The starting design is a 63-residue minibinder that lays two helices against a largely helical face of its target, an RsiG-like domain-containing protein from Nocardioides. Every structure and binding outcome here is computed; none comes from a measurement.

Target: MLPEESPYLAGLALPELRAYRGRLRGEEERVSYWRRLVQARIDLLEAGSPVDGSLSLSALVRALGDTGSGRTRRALHRVRVADPLPELPALDEVWLAPADGDARAEAVRRLRSAEAQLSDYRSALHRRIDEATSELMVRYRRDPASVLTVLPR

Starting binder: MKKSLREKLIKILKKNFKIIFKEFKKEYGEEANEPESLKEFFEAFGDYVSDVLEYYYDRYGRR

This is the structural model for those sequences.
């Protein structure tokens, strides 16, 4: 069961609610970037490209935020405690050239699992962004003057 | 369609501007006419507009 959303958001001050929404958007951008990388790798492996295993190192470094560890999970940050992080494969398991056709097929299977988890996580982030934005609209509709609460007194 | 959404947004923003500015004037009195106070009001209203546009853009503008 996912934890409740409404009472949590209703208790946030306007700047806090906006900051929360901003964190969700930042995470969604990272997830979307990872989805593109994972799909690109799947496409290369399934096509049998002559550049197998040749994803640009610079692209990987940008995606990982220059961690150096090869742990792709550290590139994603949990915004809501209840939303589990995707389990991404290790870089050396699936990004290097596979040894044979069986290894290639296994790499593709692991990447598709990662893609599915990333898609589920992205959907959860979108729902949370929608909830935060809807909470803002409810406040403004209920009391437009709440816009003024950020002004100094 | 797109024009219809724009007209709805403008109507909502105009209505709420009047409500919010009236309350700003009531709360701040003569200070509401000061340039610094007006600047702060329009910054707060601009943030409100951004939130509203984001709501409508996410729900109706991206298909």
């Amino acid at each position: 069961m996912l934890p409740e959303e409404s009472p949590y958001l209703a208790g946030l001050a306007l700047p806090e609610l906006r900051a929360y929404r901003g964190r969700l958007r930042g995470e969604e951008e990272r997830v979307s970037y990872w989805r593109r990388l994972v799909q690109a790798r799947i496409d290369l492996l399934e096509a049998g490209s002559p550049v197998d295993g040749s994803l640009s190192l610079s692209a990987l470094v940008r995606a990982l935020g220059d961690t150096g560890s090869g742990r792709t999970r550290r590139a994603l940050h949990r915004v809501r405690v209840a939303d589990p992080l995707p389990e991404l494969p290790a870089l050396d398991e699936v990004w290097l050239a596979p040894a044979d056709g069986d290894a290639r097929a296994e790499a593709v299977r692991r990447l598709r699992s990662a893609e599915a988890q990333l898609s589920d996580y992205r959907s959860a982030l979108h729902r949370r962004i929608d909830e935060a934005t809807s909470e803002l609209m409810v406040r403004y509709r209920r009391d437009p003057a709440s816009v003024l609460t950020v002004l100094p007194r | 369609m797109k024009k219809s959404l724009r007209e709805k947004l403008i109507k909502i923003l105009k209505k709420n501007f009047k409500i919010i500015f009236k309350e700003f004037k009531k709360e701040y009195g003569e200070e509401a006419n000061e340039p610094e106070s007006l600047k702060e009001f329009f910054e707060a209203f601009g943030d409100y507009v951004s939130d509203v546009l984001e709501y409508y853009y996410d729900r109706y503008g991206r298909r």

The binder's first helix sets Ile20 and Phe24 against a nonpolar stretch of the target from Pro144 to Leu151. Its second helix covers target Met137 and Tyr140 and turns acidic side chains toward target Arg18, Arg21 and Arg25. Each candidate makes swaps in the parent, the best binder so far.

Problem: Assess whether arginine in place of Tyr28, with leucine in place of Glu40, damages predicted binding. Tyr28 touches target Leu151 and Arg153 and hydrogen-bonds to the backbone of Pro152, where Glu40 also rests.

Solution: It doesn't; predicted binding is stable, and the parent stays. Arg28 keeps the hydrogen bond but sits near the like charge of target Arg153. Leu40 meets target Leu151 and Pro152, so a gain and a loss may cancel.

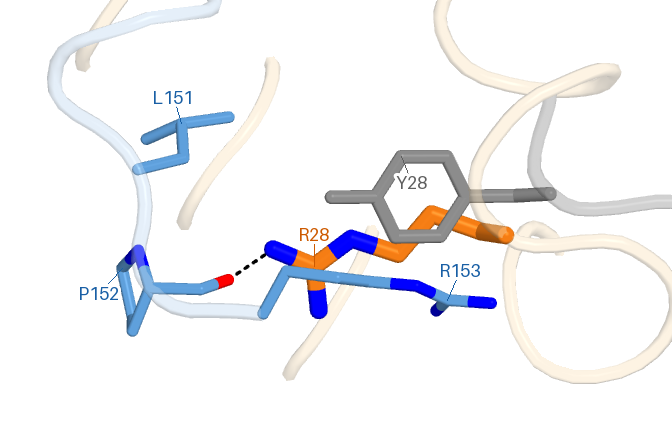
Arginine in place of Tyr28 near target Leu151, Pro152 and Arg153, with the old side chain gray, the new orange and target residues blue. Only one of the repeated predictions is pictured each time, with dashes for its possible hydrogen bonds; some don't hold up in repeat predictions, and the text doesn't count them.

Problem: Would a candidate with glutamine in place of Glu27 and leucine in place of Glu40 be expected to bind better or worse than the parent? Glu27 forms a salt bridge with target Arg153; Glu40 touches target Pro152.

Solution: Better, by prediction, and both swaps carry forward. Gln27 only grazes target Leu148 and Arg153, while Leu40 lies against target Pro152. Leucine plausibly suits that nonpolar ring, and the salt bridge seems dispensable, but neither swap is tested alone.

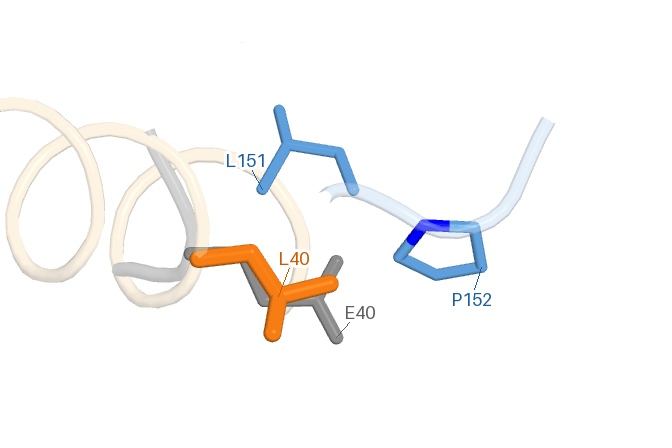
Leucine in place of Glu40, beside target Leu151 and Pro152.

Problem: Suppose someone puts lysine in place of Glu31, which pairs with target Arg153, and leucine in place of Tyr48, which lies on target Tyr140 and Val147. Would that be an upgrade for modelled binding?

Solution: No, a predicted downgrade. Lys31 has no lasting target contact, while Leu48 keeps the tyrosine's partners. The lost salt bridge or the smaller packing surface could be responsible.

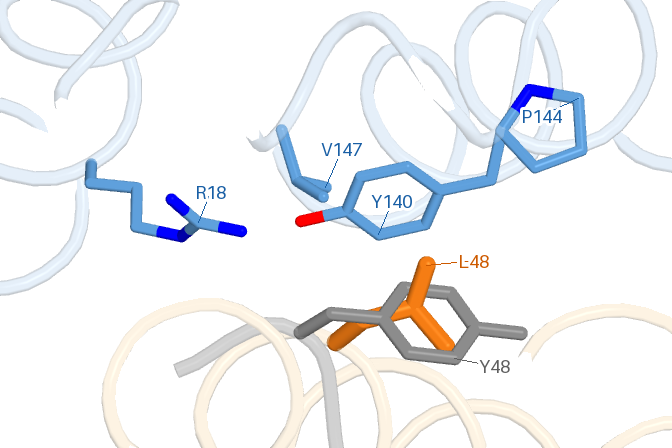
Leucine in place of Tyr48, with target Arg18, Tyr140, Pro144 and Val147.

Problem: Assess whether phenylalanine in place of Glu23 and tryptophan in place of Phe41 damage predicted binding. Both original residues touch target Leu148, and Glu23 also reaches target Ala145.

Solution: They don't; computed binding holds steady, and the parent is kept. Phe23 touches only target Ala145, and Trp41 stays on target Leu148. The extra bulk finds no new partner, which may be why it adds nothing.

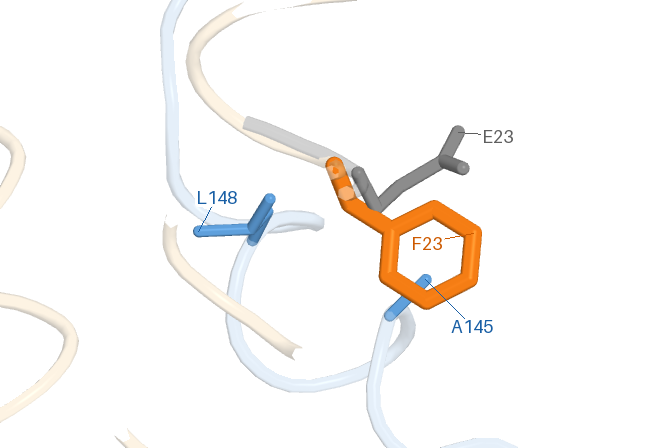
Phenylalanine in place of Glu23, beside target Ala145 and Leu148.

Problem: Would leucine in place of Asn16 and phenylalanine in place of Tyr55 make predicted binding better or worse? Asn16 touches target Pro144; Tyr55 covers target Thr133 and Met137.

Solution: Far worse than the parent, with no reliable bound position predicted. Both swaps remove polar groups, but without contacts to inspect, it is unclear whether the amide, the hydroxyl or both matter.

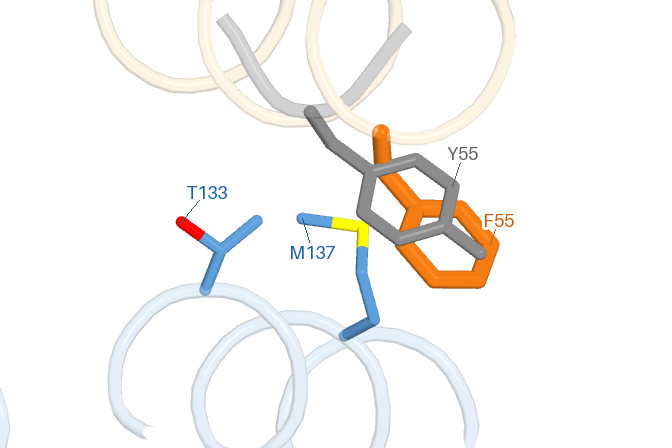
Phenylalanine in place of Tyr55, with target Thr133 and Met137.

Problem: Suppose isoleucine goes in place of Phe24, which sits on target Leu148 and Leu151, and leucine in place of Tyr55, on target Thr133 and Met137. Would that upgrade predicted binding?

Solution: No, it is a large predicted downgrade, and the binder's placement becomes uncertain. Each helix gives up an interface ring, and smaller branched side chains may fill those spaces poorly.

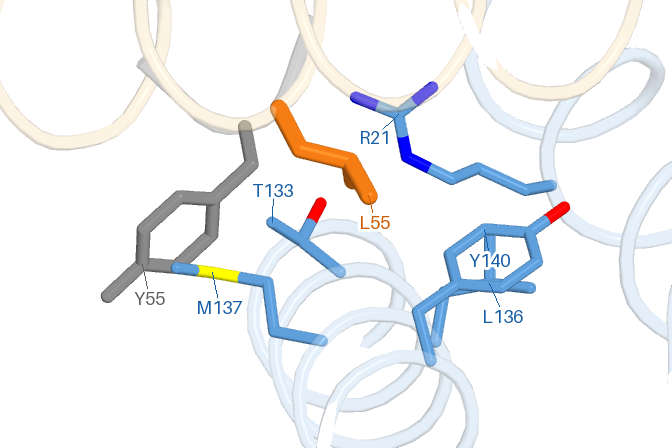
Leucine in place of Tyr55, among target Thr133, Leu136, Met137 and Tyr140.

Problem: Assess whether methionine in place of Val52 and valine in place of Tyr55 damage modelled binding. Both original residues touch target Met137, and Tyr55 also meets target Thr133.

Solution: They do; predicted binding suffers. Met52 lies on target Tyr140, and Val55 touches target Thr133, Leu136 and Met137. Binder Asp51 loses its salt bridge to target Arg21, suggesting that the repacking disturbs its neighbors.

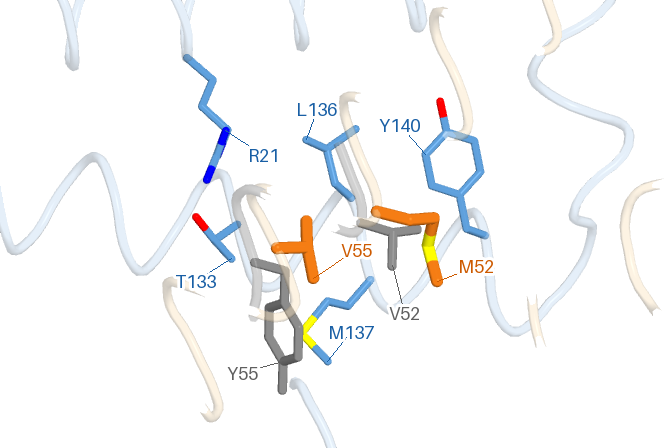
Valine in place of Tyr55 and methionine in place of Val52, with target Thr133, Leu136, Met137 and Tyr140.

Problem: Would a candidate with aspartate in place of Tyr48 and tyrosine in place of Glu54 be expected to bind better or worse? Tyr48 contacts target Tyr140 and Val147; Glu54 forms salt bridges with target Arg21 and Arg25.

Solution: Much worse than the parent, in a prediction that yields no trustworthy complex. Placing a charge against a nonpolar patch and removing the arginines' acidic partner are both likely costs.

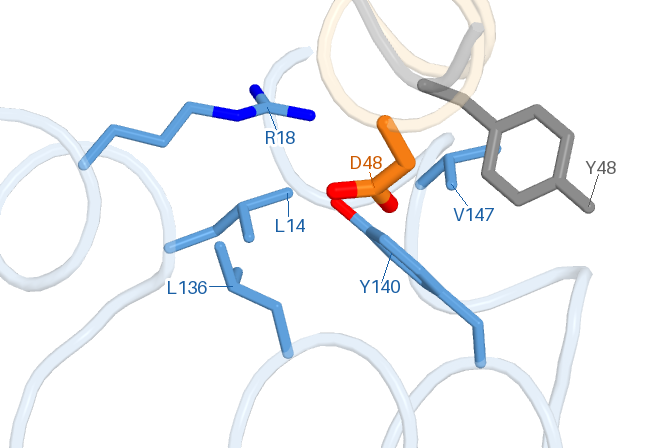
Aspartate in place of Tyr48, overlaid on the parent's pose, near target Arg18, Leu136, Tyr140 and Val147.

Problem: Suppose someone puts glutamine in place of Tyr28 and tryptophan in place of Asp51. Tyr28 hydrogen-bonds to the backbone of target Pro152. Asp51 pairs with target Arg18 and Arg21, touches Leu136 and hydrogen-bonds to Tyr140. Would predicted binding get an upgrade?

Solution: No, a steep predicted downgrade, leaving no dependable pose. Tryptophan is bulky and uncharged, so it probably breaks the aspartate's polar network, though the other swap may contribute.

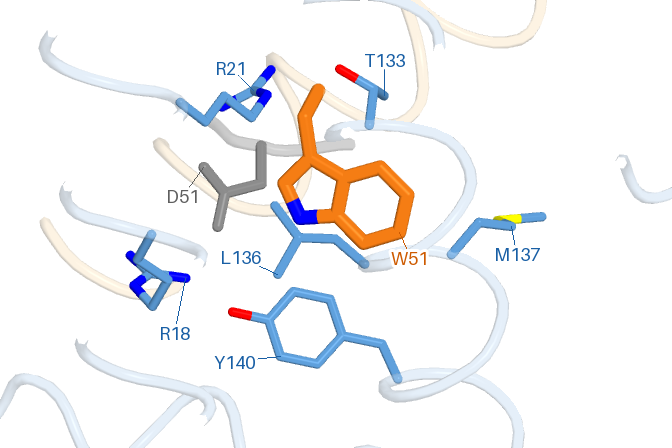
Tryptophan in place of Asp51, among target Arg18, Arg21, Leu136 and Tyr140.

Problem: Assess whether tryptophan in place of both Ala44 and Glu54 damages predicted binding. Ala44 brushes target Val147, Val150 and Leu151; Glu54 pairs with target Arg21 and Arg25.

Solution: It does; computed binding suffers badly, and the binder cannot be placed with confidence. There may be too little room at position 44, and a ring at 54 cannot make the acid's salt bridges.

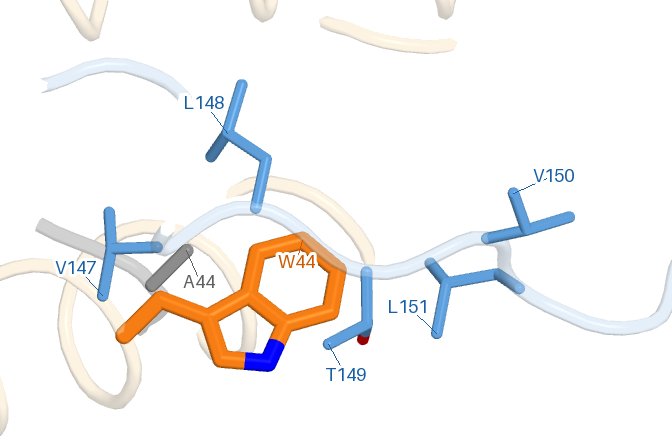
Tryptophan in place of Ala44, beside the target stretch from Val147 to Leu151.

Problem: Would tryptophan in place of Glu31 and glycine in place of Asp51 make modelled binding better or worse? Glu31 pairs with target Arg153, and Asp51 engages target Arg18, Arg21, Leu136 and Tyr140.

Solution: Far worse than the parent, with no convincing arrangement predicted. Glycine removes the aspartate's side chain and may also loosen the helix; losing Glu31's salt bridge could add to the cost.

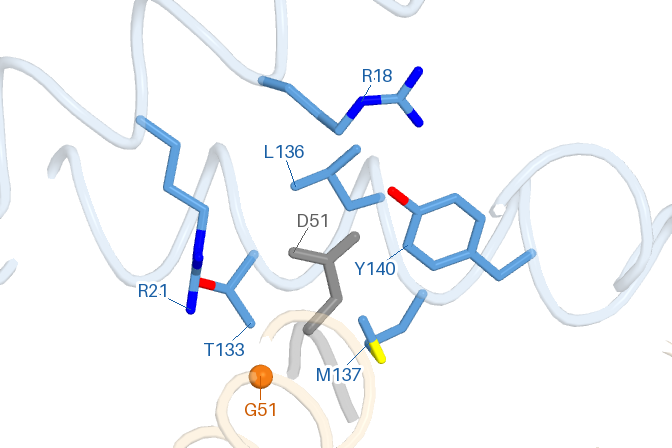
Glycine in place of Asp51, with target Arg18, Arg21, Leu136 and Tyr140.

Problem: Suppose leucine goes in place of both Ile12, which has no regular target contact, and Asp47, which just reaches target Arg18. Would that be an upgrade for predicted binding?

Solution: Yes, a predicted upgrade, and this candidate becomes the parent. Leu47 settles against target Arg18 and Val150, and binder Leu40 gains target Leu151, while Leu12 stays off the interface. Added nonpolar packing is a plausible cause, since even arginine offers a hydrocarbon stem, but Leu12 might help within the binder.

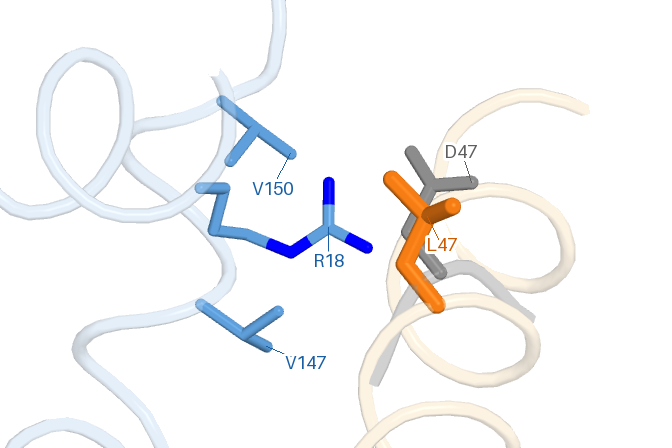
Leucine in place of Asp47, beside target Arg18, Val147 and Val150.

Problem: Assess whether phenylalanine in place of Asn33 and asparagine in place of Asp58 damage computed binding. Neither position consistently touches the target in this parent.

Solution: They don't; predicted binding is about the same, so the parent stays. Phe33 finds no steady partner and Asn58 only skims target Asp130, so both seem peripheral.

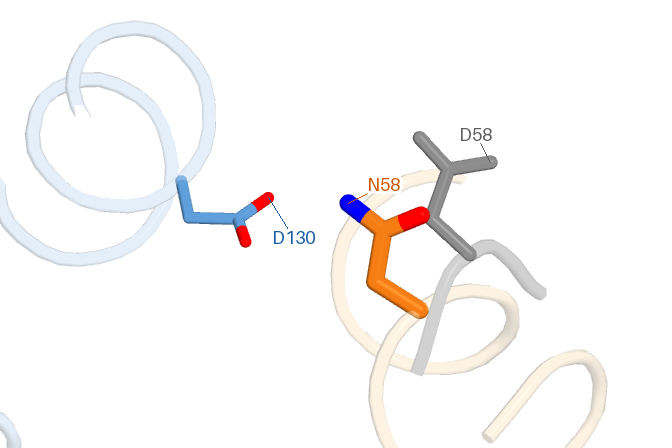
Asparagine in place of Asp58, near target Asp130.

Problem: Would tryptophan in place of Ile19 and phenylalanine in place of Arg63 make predicted binding better or worse? Ile19 rests on target Pro144; Arg63 grazes target His126.

Solution: Neither; the prediction is about the same, and the parent is retained. Trp19 keeps target Pro144 and adds a hydrogen bond to target Asp143, while Phe63 makes no lasting contact. The new bond may do little more than replace one to water.

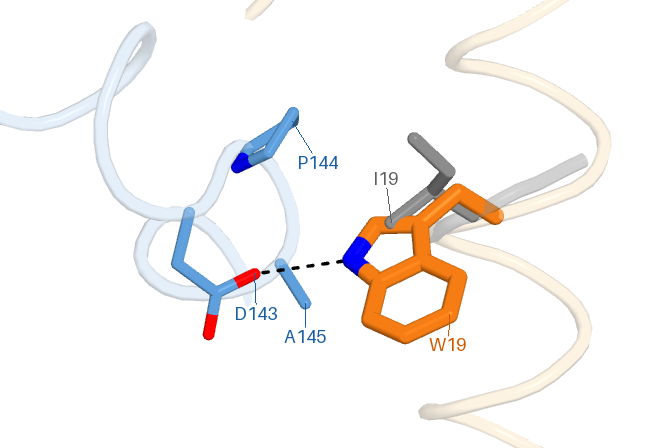
Tryptophan in place of Ile19, with target Asp143, Pro144 and Ala145.

Problem: Suppose someone puts phenylalanine in place of both Leu13 and Tyr57, neither in steady contact with the target. Would that upgrade modelled binding?

Solution: Yes, it is a predicted upgrade, and both swaps carry forward. Neither new ring engages the target, so their own contacts don't explain it. Elsewhere, binder Glu54 gains a hydrogen bond to target Thr133, binder Tyr55 meets target Ser134 and binder Tyr60 meets target His126, though binder Leu47 leaves target Val150. Altered packing within the binder may reseat its second helix.

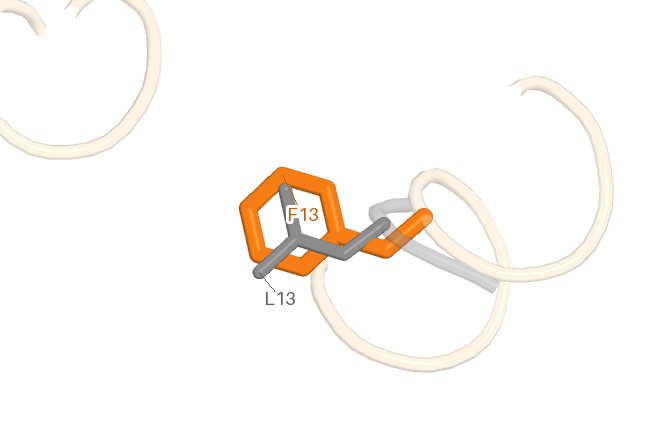
Phenylalanine in place of Leu13, with no target residue near enough to draw.

Problem: Assess whether isoleucine in place of Asp51 and methionine in place of Tyr55 damage predicted binding. Asp51 engages target Arg18, Arg21, Leu136 and Tyr140; Tyr55 covers target Thr133, Ser134 and Met137.

Solution: They do; predicted binding suffers greatly. Ile51 touches target Leu136, Met137 and Tyr140 without the salt bridges or hydrogen bond, and Met55 retains only target Met137. Nonpolar contact apparently cannot make up for the combined loss of the acid and the ring.

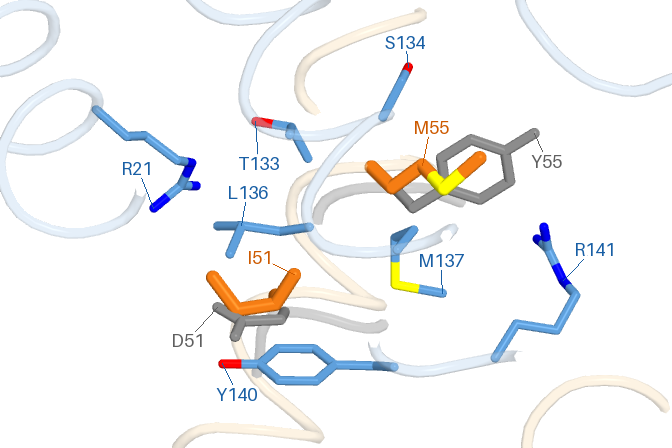
Isoleucine in place of Asp51 and methionine in place of Tyr55, among target Arg21, Thr133, Leu136, Met137 and Tyr140.

The best design overall has leucine in place of Ile12, Glu40 and Asp47, phenylalanine in place of Leu13 and Tyr57, and glutamine in place of Glu27. It is predicted to bind far better than the start, with a confidently modelled interface.

Final binder: MKKSLREKLIKLFKKNFKIIFKEFKKQYGEEANEPESLKLFFEAFGLYVSDVLEYYFDRYGRR

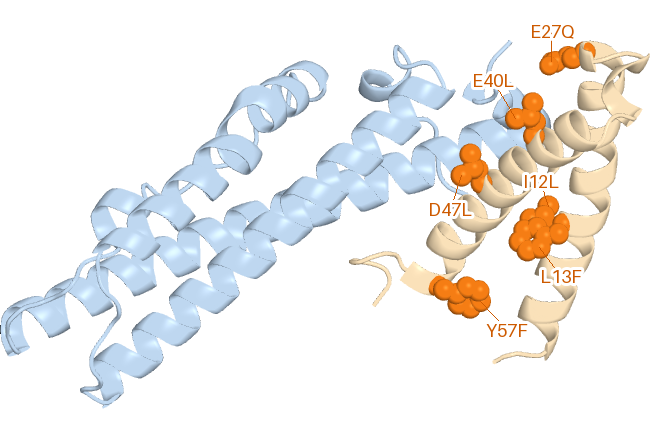
The whole final complex, with the target pale blue, the binder pale orange and side chains that differ from the start as orange spheres.

Against this target, the predictions favor acids at binder positions 51 and 54, facing target Arg18, Arg21 and Arg25, flanked by tyrosines at binder positions 48 and 55, lying on target Tyr140 and Met137 respectively. Every candidate that changes one of these positions fares worse, although each carries a second swap that may share the blame.

They also favor nonpolar cover for the target stretch from Pro144 to Leu151, supplied by binder Ile20, Phe24, Leu40 and a small Ala44, with Leu47 nearby against target Arg18. Positions off the interface deserve attention too, as the paired phenylalanines at binder 13 and 57 suggest. Larger rings at binder 19, 23 and 41 bring no evident predicted gain. The changes to avoid are removing the central acids or replacing the interface tyrosines, and probably also shrinking Phe24 or crowding position 44.